Side-chain swaps in an antibody Fv modelled against a histidine-containing phosphotransfer protein

A surface that mixes carboxylates with exposed hydrophobic side chains poses a chemical problem: a binder must cover the nonpolar patches without stripping water from charges that it cannot pair. The site studied here, on a histidine-containing phosphotransfer protein from Triticinae, was such a surface, largely helical and with aspartates and glutamates set among methionines and leucines. All structures and binding outcomes described here were computed, not measured.

Target sequence: MFLHEADMMLNDITSLMNLPVVDFEMVGELVHQLKACSSSVGARKVNLACVHFQQFYEGKSKERCLMALNVLRNEFYDVRDRLQTIMQVASYVPMLAFD

Starting Fv: VH: QVQLTESGPGLVAPSQSLSITCTVSGFSLSSYAVHWVRQPPGKGLEWLVVIFSRGKTDYNSALKSRLSISKDNSKSQVFLKMNSLQTDDTAMYYCARGLIMQYWGQGTTLTVSS VL: DIELTQSPATLSVTPGDSVSLSCRASQSVYDALHWYQQKSHESPRLLIKYANQLLSGIPSRFSGSGSGTDFTLSINSVETEDFGMYFCQQDGGRPWTFGGGTKLEIK

Backbone model:
Amino acid sequence: MFLHEADMMLNDITSLMNLPVVDFEMVGELVHQLKACSSSVGARKVNLACVHFQQFYEGKSKERCLMALNVLRNEFYDVRDRLQTIMQVASYVPMLAFD
Amino acid sequence: QVQLTESGPGLVAPSQSLSITCTVSGFSLSSYAVHWVRQPPGKGLEWLVVIFSRGKTDYNSALKSRLSISKDNSKSQVFLKMNSLQTDDTAMYYCARGLIMQYWGQGTTLTVSS
Amino acid sequence: DIELTQSPATLSVTPGDSVSLSCRASQSVYDALHWYQQKSHESPRLLIKYANQLLSGIPSRFSGSGSGTDFTLSINSVETEDFGMYFCQQDGGRPWTFGGGTKLEIK
């Protein structure tokens, strides 16, 4: 499920960024995974934030990566809030017309 | 469901080469890293190599001269080659998915014996 | 290479006992220490990542602590399905390494 997997990836990215010496290959791997997951569910703003983040970990700038992580996290929270709202509405109103 | 399955020759003579395949399903190799790890009978685990989702590789330096990893994303396969096999290369060989190895295959046994 | 030393080599316990397994690194691995369970004839199963983060689906009787060089896996009230091998693994420095393991066995 996208929300759970993305939350775990963001937590792991945060853990890696908090290490004294940042392993940017590992950070890049997780950001790449999150980009792929966001594409498959159409979370466009999360996807674009991952693309932007990619430029900074390739440049090995911890400061820029922390800024990009903050943007990415905010975009994920926005998607999470929208999806939770949609699921609440769907459970309240029967899905009679989706076919 | 995420699944990894190793396949290999089982028995190989010393000085020969090993070729093992990890076939994956339930995820794309373009999105996830895959590791090879081995375990000699009755002993602990030894990390061999990783291939990252974007294709970069990182090898255990003690074995780097004898190891090669590659993958074919379209076939969902990761390949391990090891040259100059000796009897102490006898082990269970596992592939595992993830930066932190959460999903493991069942392993394939390699016996190196004359 | 960063050596991981696990102790004790074997723990013999009765179900219901609480146990602690030690993993000591030869140099700091920060929080980059993970714990695995391996039962006979099975693949390793990830229990804990980053010293203390319990994986989804792992019983809450498992917990981890430590940082730097000294790490502990704790099992409160061991159950019969918990018997087997436990390994620590670090990815704080290349090559990535595993400890020699602790065998948890029924008394």
């Amino acid at each position: 499920m996208f929300l759970h997997e993305a939350d775990m990836m963001l937590n792991d990215i945060t853990s890696l960024m908090n290490l004294p010496v940042v392993d940017f290959e590992m950070v890049g791997e997780l950001v790449h995974q999150l980009k792929a997951c966001s594409s498959s569910v159409g979370a466009r703003k999360v996807n674009l934030a991952c693309v932007h983040f990619q430029q900074f970990y390739e440049g090995k700038s911890k400061e820029r990566c922390l800024m990009a992580l903050n943007v990415l996290r905010n975009e994920f929270y926005d998607v999470r809030d929208r999806l939770q709202t949609i699921m609440q509405v769907a459970s309240y109103v029967p899905m009679l017309a989706f076919d | 469901q995420v699944q990894l399955t190793e396949s290999g020759p089982g028995l190989v003579a010393p000085s020969q080469s090993l070729s093992i395949t990890c076939t994956v399903s339930g995820f794309s190799l373009s999105s996830y890293a895959v590791h090879w790890v081995r375990q000699p009978p009755g002993k602990g685990l030894e990390w061999l190599v990783v291939i990252f989702s974007r294709g970069k590789t990182d090898y255990n330096s003690a074995l780097k001269s004898r190891l090669s990893i590659s993958k074919d994303n379209s076939k969902s396969q990761v390949f391990l080659k090891m040259n100059s096999l000796q009897t102490d290369d006898t082990a269970m060989y596992y592939c595992a998915r993830g930066l932190i190895m959460q999903y493991w295959g069942q392993g394939t046994t390699l016996t190196v014996s004359s | 290479d960063i050596e991981l030393t696990q102790s004790p080599a074997t723990l013999s316990v009765t179900p219901g006992d609480s146990v602690s397994l030690s993993c000591r690194a030869s140099q700091s691995v920060y929080d980059a220490l993970h714990w695995y369970q391996q039962k006979s004839h099975e693949s390793p199963r990830l229990l804990i990542k980053y010293a203390n983060q319990l994986l989804s689906g792992i019983p809450s009787r498992f917990s981890g602590s430590g940082s730097g060089t000294d790490f502990t896996l704790s099992i409160n009230s061991v159950e019969t399905e918990d018997f087997g091998m436990y390994f620590c693994q670090q990815d704080g420095g290349r090559p990535w390494t595993f400890g020699g393991g602790t065998k948890l066995e029924i008394k």

Residues were numbered sequentially along each chain rather than by an antibody scheme, and those of the Fv are labelled heavy or light. In the starting model, heavy CDR-H1 and CDR-H2 faced the target helix bearing Glu25, Glu29, His32 and Gln33, while the light chain met target residues from Asp12 to Met26. Each step was made from, and compared with, the parent sequence, meaning the best design up to that point.

Step 1. Heavy Tyr32Trp + heavy Phe52Tyr altered two aromatic residues, the first lying against target Gln33 and the second against target Glu25 and Glu29. The variant scored level with the parent sequence and was not kept. Both new rings preserved those contacts, and the tryptophan also reached target Met9. Nearby, heavy Ser53 replaced heavy Ser30 as the hydrogen-bond partner of target His32, and heavy Arg54 lost its bond to target Tyr57, so gains and losses may have cancelled.

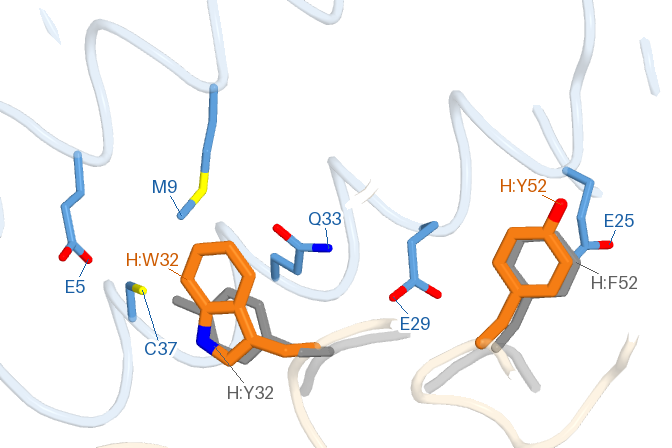
Heavy Tyr32Trp + heavy Phe52Tyr near target Met9, Glu25, Glu29 and Gln33, with old side chains in gray, new ones in orange and target residues in blue. Only one of the repeated predictions is pictured each time, with dashes for its possible hydrogen bonds; the description keeps to bonds found in a majority of the models.

Step 2. Heavy Phe52Thr + heavy Ser53Asn replaced the CDR-H2 ring over target Glu25 and Glu29, along with a serine that hydrogen-bonded to Glu29 through both backbone and side chain. This pair scored far below the parent sequence. The Fv could not be placed reliably on the target, so new contacts were unknown. Disturbed bonding around the glutamate was one plausible cause.

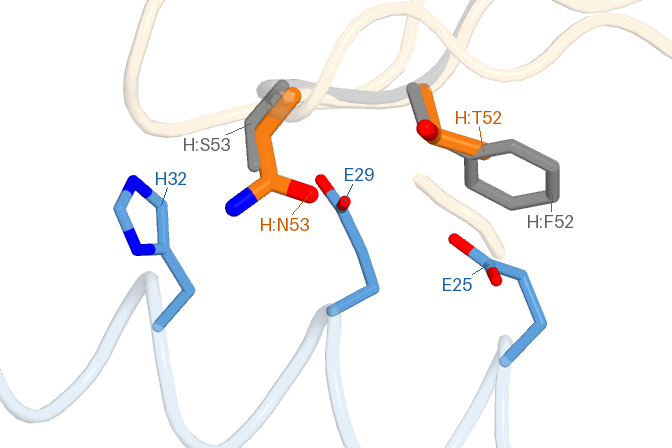
Heavy Phe52Thr + heavy Ser53Asn, overlaid on the parent's pose beside target Glu25, Glu29 and His32.

Step 3. Heavy Ser53Leu + heavy Arg54His changed the same serine and the adjacent arginine, which formed a salt bridge with target Glu25, touched Gly28 and His32, and hydrogen-bonded to Tyr57. The result scored far below the parent sequence, and no dependable binding geometry emerged. Leucine has no hydroxyl and histidine is mostly uncharged, so the loop probably became a poorer partner for the acidic helix.

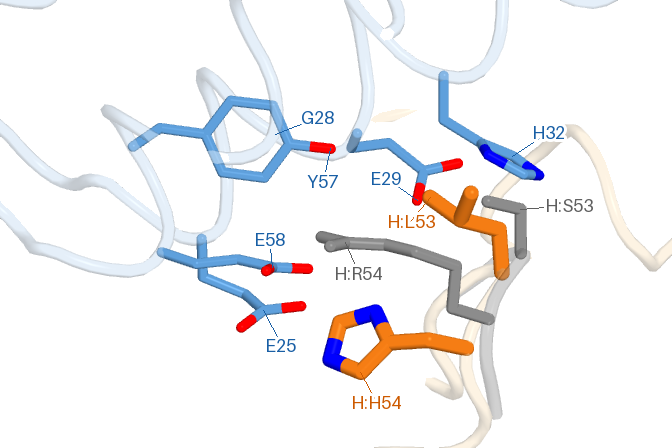
Heavy Ser53Leu + heavy Arg54His, overlaid on the parent's pose beside target Glu25, Glu29, His32 and Tyr57.

Step 4. In CDR-H1, heavy Ser31Gln + heavy Tyr32Trp replaced a serine that only grazed target Glu29, His32, Gln33 and Ala36, and the tyrosine beside Gln33. The variant scored below the parent sequence, with an uncertain placement. Because the tryptophan had been tolerated in step 1, suspicion fell on the longer glutamine or on the combined bulk.

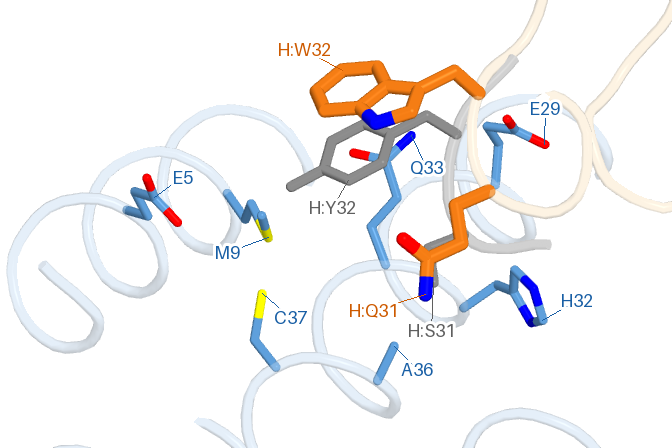
Heavy Ser31Gln + heavy Tyr32Trp with target Glu29, His32, Gln33 and Ala36.

Step 5. Heavy Tyr32Phe + heavy Ala33Ser removed a hydroxyl from the ring next to target Gln33 and added one to an alanine that rested on target Glu29 and bonded to it through the backbone. Together they scored far below the parent sequence. The modelled complex was too uncertain to show why, and neither swap could be singled out.

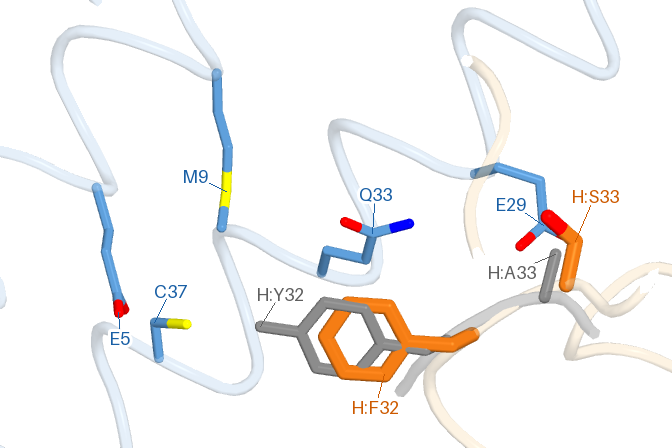
Heavy Tyr32Phe + heavy Ala33Ser with target Met9, Glu29 and Gln33.

Step 6. Heavy Ser31Thr + light Tyr30Ser added a methyl group to the serine skimming the target helix from Glu29 to Ala36, and removed a CDR-L1 ring that covered target Leu19 and Pro20. The variant scored far above the parent sequence, and both swaps were carried forward. The threonine sat against target Gln33 and Ala36, while the new light-chain serine retained contact with Pro20 alone. The methyl may have filled a small gap, although removal of the tyrosine could also have contributed.

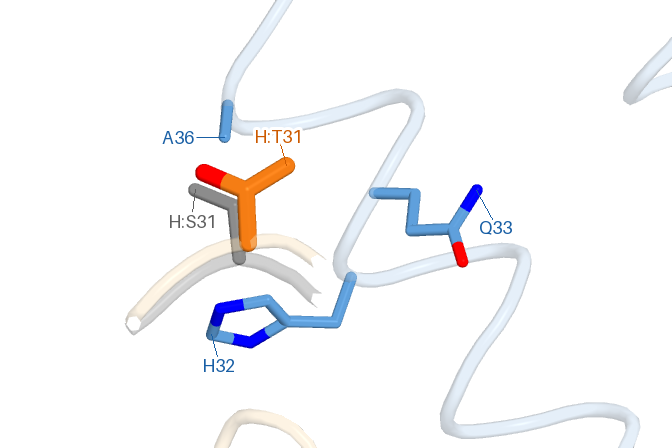
Heavy Ser31Thr with target His32, Gln33 and Ala36.

Step 7. Heavy Ser30Tyr + heavy Leu99Arg changed a residue whose backbone bonded to target His32 and a CDR-H3 leucine seated among target Met26, Glu29 and Leu30. This combination scored far below the parent sequence. The backbone bond survived, and the arginine kept target Leu30 and formed a salt bridge with Asp12, but it no longer touched Met26 or Glu29. The ion pair probably failed to repay the cost of placing a charge on a hydrophobic patch.

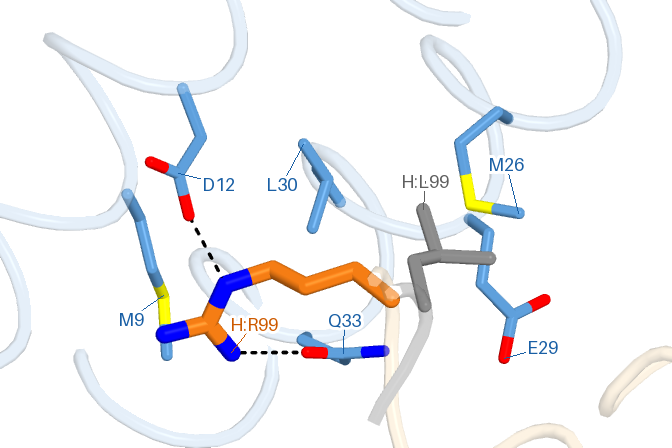
Heavy Leu99Arg with target Asp12, Met26, Glu29 and Leu30.

Step 8. Heavy Gln102Tyr + light Asp91Arg exchanged a CDR-H3 glutamine that scarcely reached target Met8 and a CDR-L3 aspartate lying against target Met26. Scoring above the parent sequence, this variant took its place. The tyrosine covered target Met8 and hydrogen-bonded to Asp12, whereas the arginine only brushed Met26. Heavy Arg97 and Tyr103 also engaged target Glu5, and heavy Ile100 met target Asp12, although heavy Phe52 left target Glu25 and heavy Arg54 left target Tyr57. The broader CDR-H3 contact was a likely reason, but added positive charge near an acidic surface may have helped too.

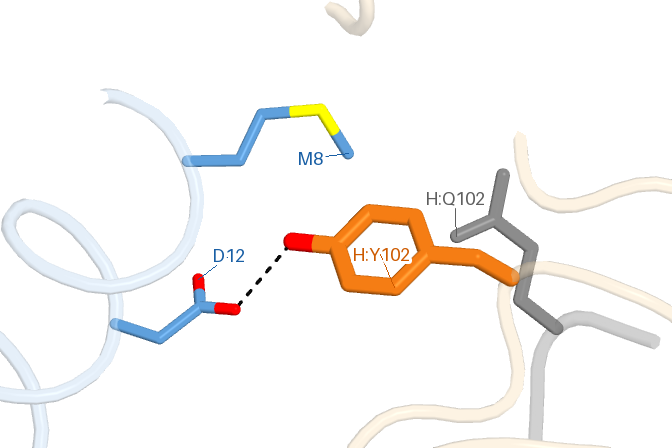
Heavy Gln102Tyr with target Met8 and Asp12.

Step 9. Heavy Phe52His + heavy Leu99Tyr replaced the ring on target Glu29 and the leucine on target Met26 and Leu30. The pair scored below the parent sequence. Both new residues touched more of the target, the histidine adding Met26 and the tyrosine adding Asp12 and Leu16, yet heavy Ala33 lost its backbone bond and close contact with target Glu29. The larger residue at heavy position 99 may have shifted the Fv enough to loosen that fit.

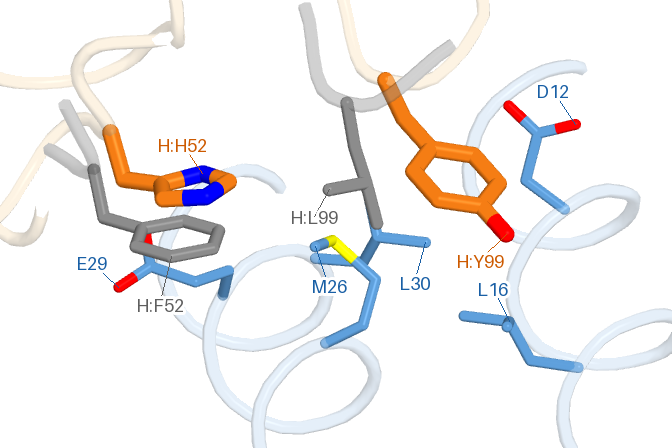
Heavy Phe52His + heavy Leu99Tyr with target Asp12, Leu16, Met26, Glu29 and Leu30.

Step 10. Light Gln53Leu + light Trp96Leu put leucines in place of a CDR-L2 amide hydrogen-bonded to target Ser15 and a CDR-L3 indole resting on target Met26. The design scored below the parent sequence. Light Leu53 hardly reached the serine, and light Leu96 made no lasting target contact. Light Arg91 settled against target Met26, but apparently could not make up for the two lost interactions.

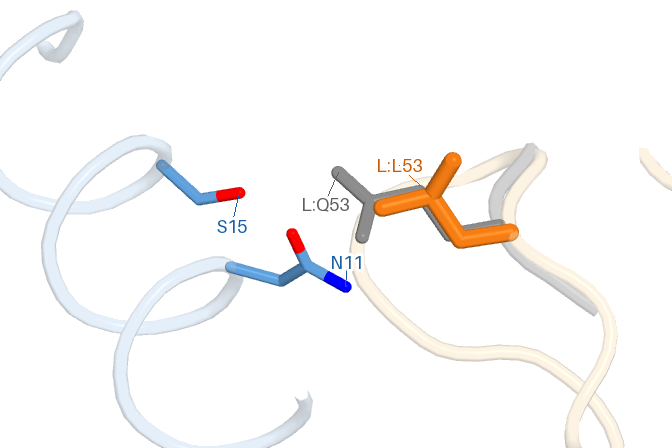
Light Gln53Leu with target Asn11 and Ser15.

Step 11. Heavy Ile100Leu + light Arg91Lys altered the residue against target Asp12 and the one at the fringe of target Met26. The variant scored about even with the parent sequence, which was retained. The leucine kept the aspartate contact, the lysine lay more closely on the methionine, and heavy Arg54 gained hydrogen bonds to target Gly28 and Tyr57. Each swap preserved its side chain's chemical class, which probably explained the tolerance.

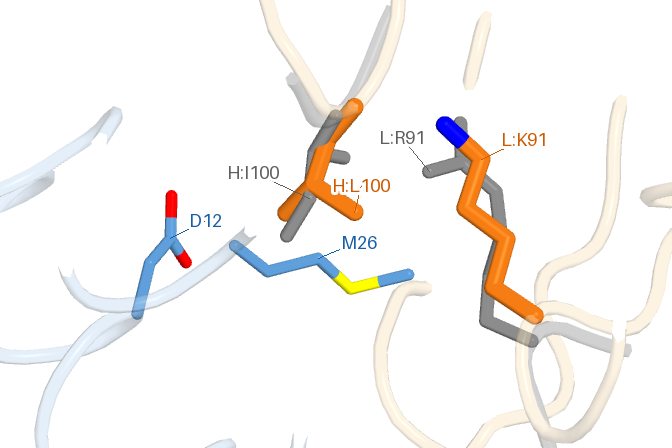
Heavy Ile100Leu + light Arg91Lys with target Asp12 and Met26.

Step 12. Heavy Thr31Trp + heavy Ala33Ser changed the threonine against target Gln33 and Ala36 and the alanine against target Glu29. These swaps scored below the parent sequence. The tryptophan touched target His32 and Ala36 but not Gln33, and the serine kept the backbone bond to Glu29 without the close packing. As in step 5, a polar group at heavy position 33 may have fitted poorly, though it was not tested alone.

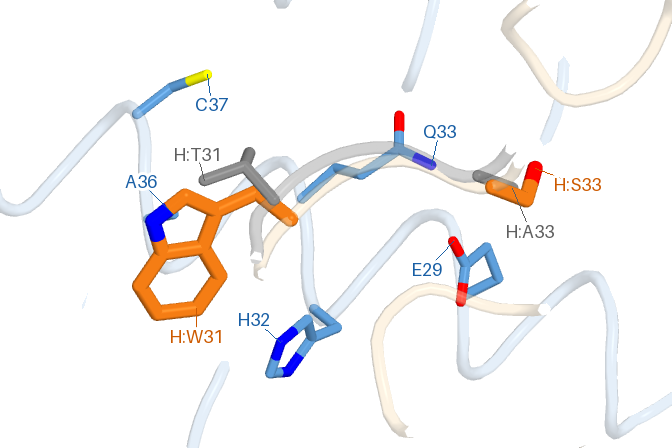
Heavy Thr31Trp + heavy Ala33Ser with target Glu29, His32, Gln33 and Ala36.

Step 13. Heavy Phe52Thr + light Asp31Ile replaced the ring over target Glu29 and a CDR-L1 aspartate in marginal contact with target Leu19. The result scored on a par with the parent sequence and was not adopted. The threonine still touched the glutamate, which gained a salt bridge from heavy Arg54, and the isoleucine remained peripheral. The ring thus seemed dispensable, pointing to heavy Ser53Asn as the likelier cause of the loss in step 2.

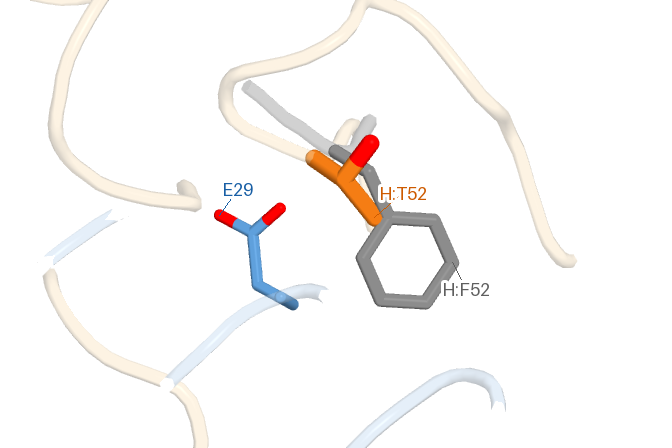
Heavy Phe52Thr with target Glu29.

Step 14. Heavy Thr31Asp + heavy Phe52Trp again changed the residue on target Gln33 and Ala36 and the one on target Glu29. The variant scored far below the parent sequence. The aspartate retained only target Ala36, while the tryptophan stayed on Glu29. Elsewhere, heavy Asp58 came close to the like charge of target Glu25, and heavy Arg97 lost its salt bridge to target Glu5. Extra negative charge and a bulkier ring may both have unsettled the fit.

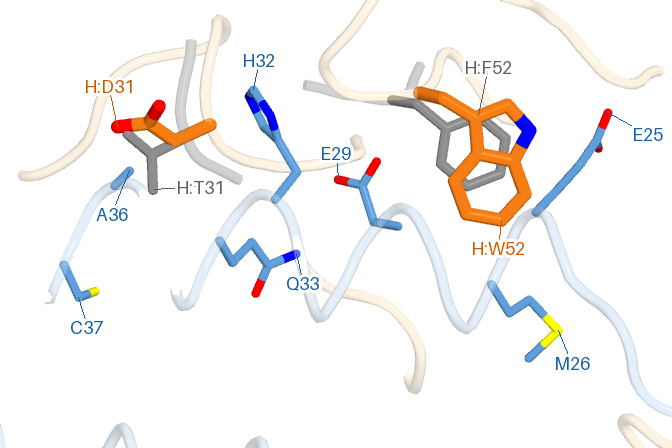
Heavy Thr31Asp + heavy Phe52Trp with target Glu25, Glu29, Gln33 and Ala36.

Step 15. Heavy Arg54Lys + heavy Ile100Leu exchanged an arginine that by now rested only on target His32 and the isoleucine next to target Asp12. The variant and the parent sequence scored about the same, so the parent stayed. The lysine maintained the histidine contact, while the leucine drew back from the aspartate. A long, positive side chain of either kind appeared adequate at heavy position 54.

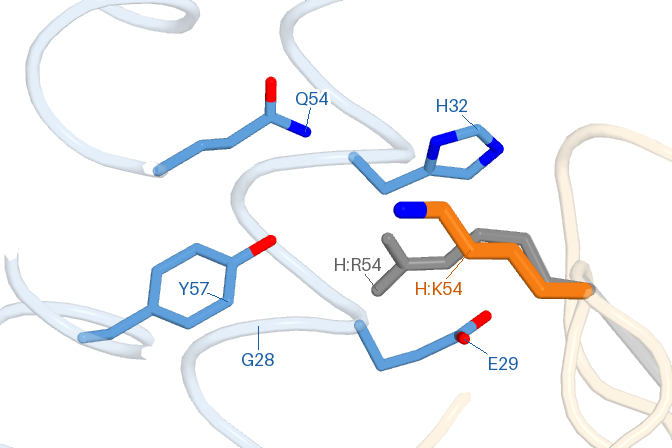
Heavy Arg54Lys with target Gly28, Glu29, His32 and Tyr57.

Step 16. Heavy Ser53Asn + light Ser30Glu replaced one serine hydrogen-bonded to target Glu29 and His32 and another touching target Pro20. This design scored far below the parent sequence and yielded no trustworthy pose. Every variant lacking heavy Ser53 had fared similarly, suggesting that its short hydroxyl side chain was hard to replace. Repulsion between the new glutamate and the acidic target could not be excluded.

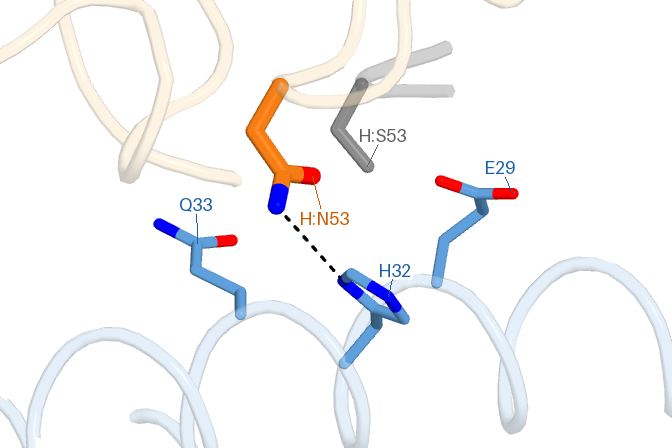
Heavy Ser53Asn with target Glu29, His32 and Gln33.

Step 17. Heavy Leu99Glu + light Ser56Asn changed the leucine on target Met26 and Leu30 and a CDR-L2 serine just within reach of target His4. The pair scored below the parent sequence. The glutamate kept both contacts and added target Leu16, but its carboxylate lay near target Asp12; the asparagine remained at the margin. Charge repulsion and partial burial of an acid were the probable costs.

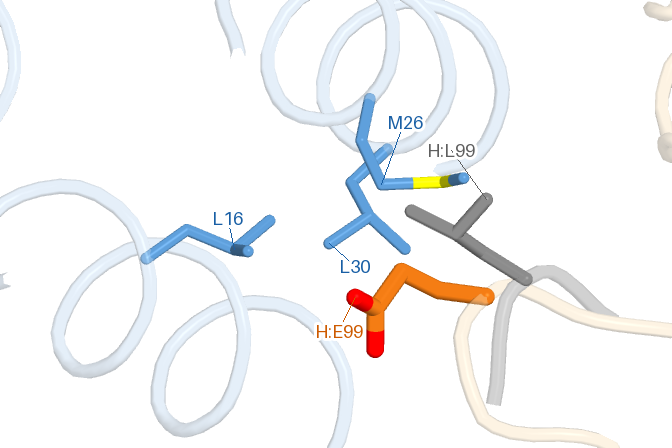
Heavy Leu99Glu with target Leu16, Met26 and Leu30.

The best design overall came from step 8 and carried heavy Ser31Thr + heavy Gln102Tyr + light Tyr30Ser + light Asp91Arg. It scored far above the starting Fv, and its interface was predicted with confidence.

Final Fv: VH: QVQLTESGPGLVAPSQSLSITCTVSGFSLSTYAVHWVRQPPGKGLEWLVVIFSRGKTDYNSALKSRLSISKDNSKSQVFLKMNSLQTDDTAMYYCARGLIMYYWGQGTTLTVSS VL: DIELTQSPATLSVTPGDSVSLSCRASQSVSDALHWYQQKSHESPRLLIKYANQLLSGIPSRFSGSGSGTDFTLSINSVETEDFGMYFCQQRGGRPWTFGGGTKLEIK

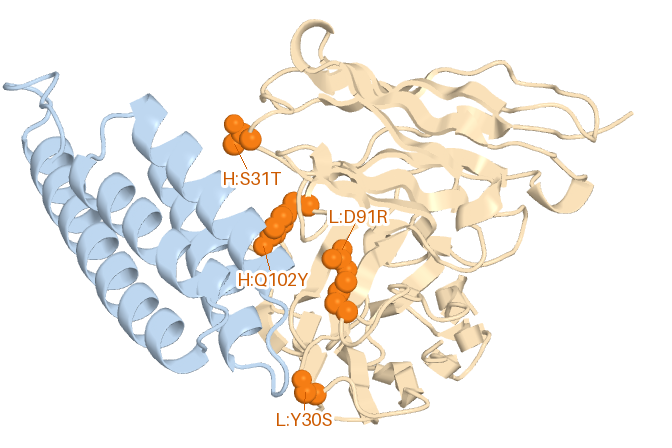
The whole final complex, with the target in pale blue, the Fv in pale orange and the side chains that differ from the start as orange spheres.

The predictions favored small heavy-chain residues along the target helix from Glu29 to Ala36: heavy Ala33 and Ser53 hydrogen-bonded to target Glu29, and heavy Thr31 fitted against target Gln33 and Ala36. They favored hydrophobic cover for target Met26 from heavy Leu99 and light Trp96, and a tyrosine at heavy position 102 that reached both target Met8 and Asp12. Around these, heavy Arg97, light Lys49, light Arg94 and heavy Lys56, none of which was varied, paired with target Glu5, Asp12, Asp23 and Glu25, respectively. The preferred light chain also had a small residue at position 30, a hydrogen-bonding amide at 53 and a positive residue at 91.

Heavy position 52 tolerated tyrosine or threonine, 54 tolerated lysine, and 100 tolerated leucine. Predicted binding suffered in variants that replaced heavy Ser53 or Ala33, put a long or bulky residue at heavy position 31, put a charged or aromatic one at heavy position 99, or added an acid at the interface. Because swaps came in pairs, these assignments remained inferences. Overall, the models favored a binder that met the target's carboxylates with hydrogen-bond donors and positive charges, and its hydrophobic patches with closely fitting nonpolar side chains.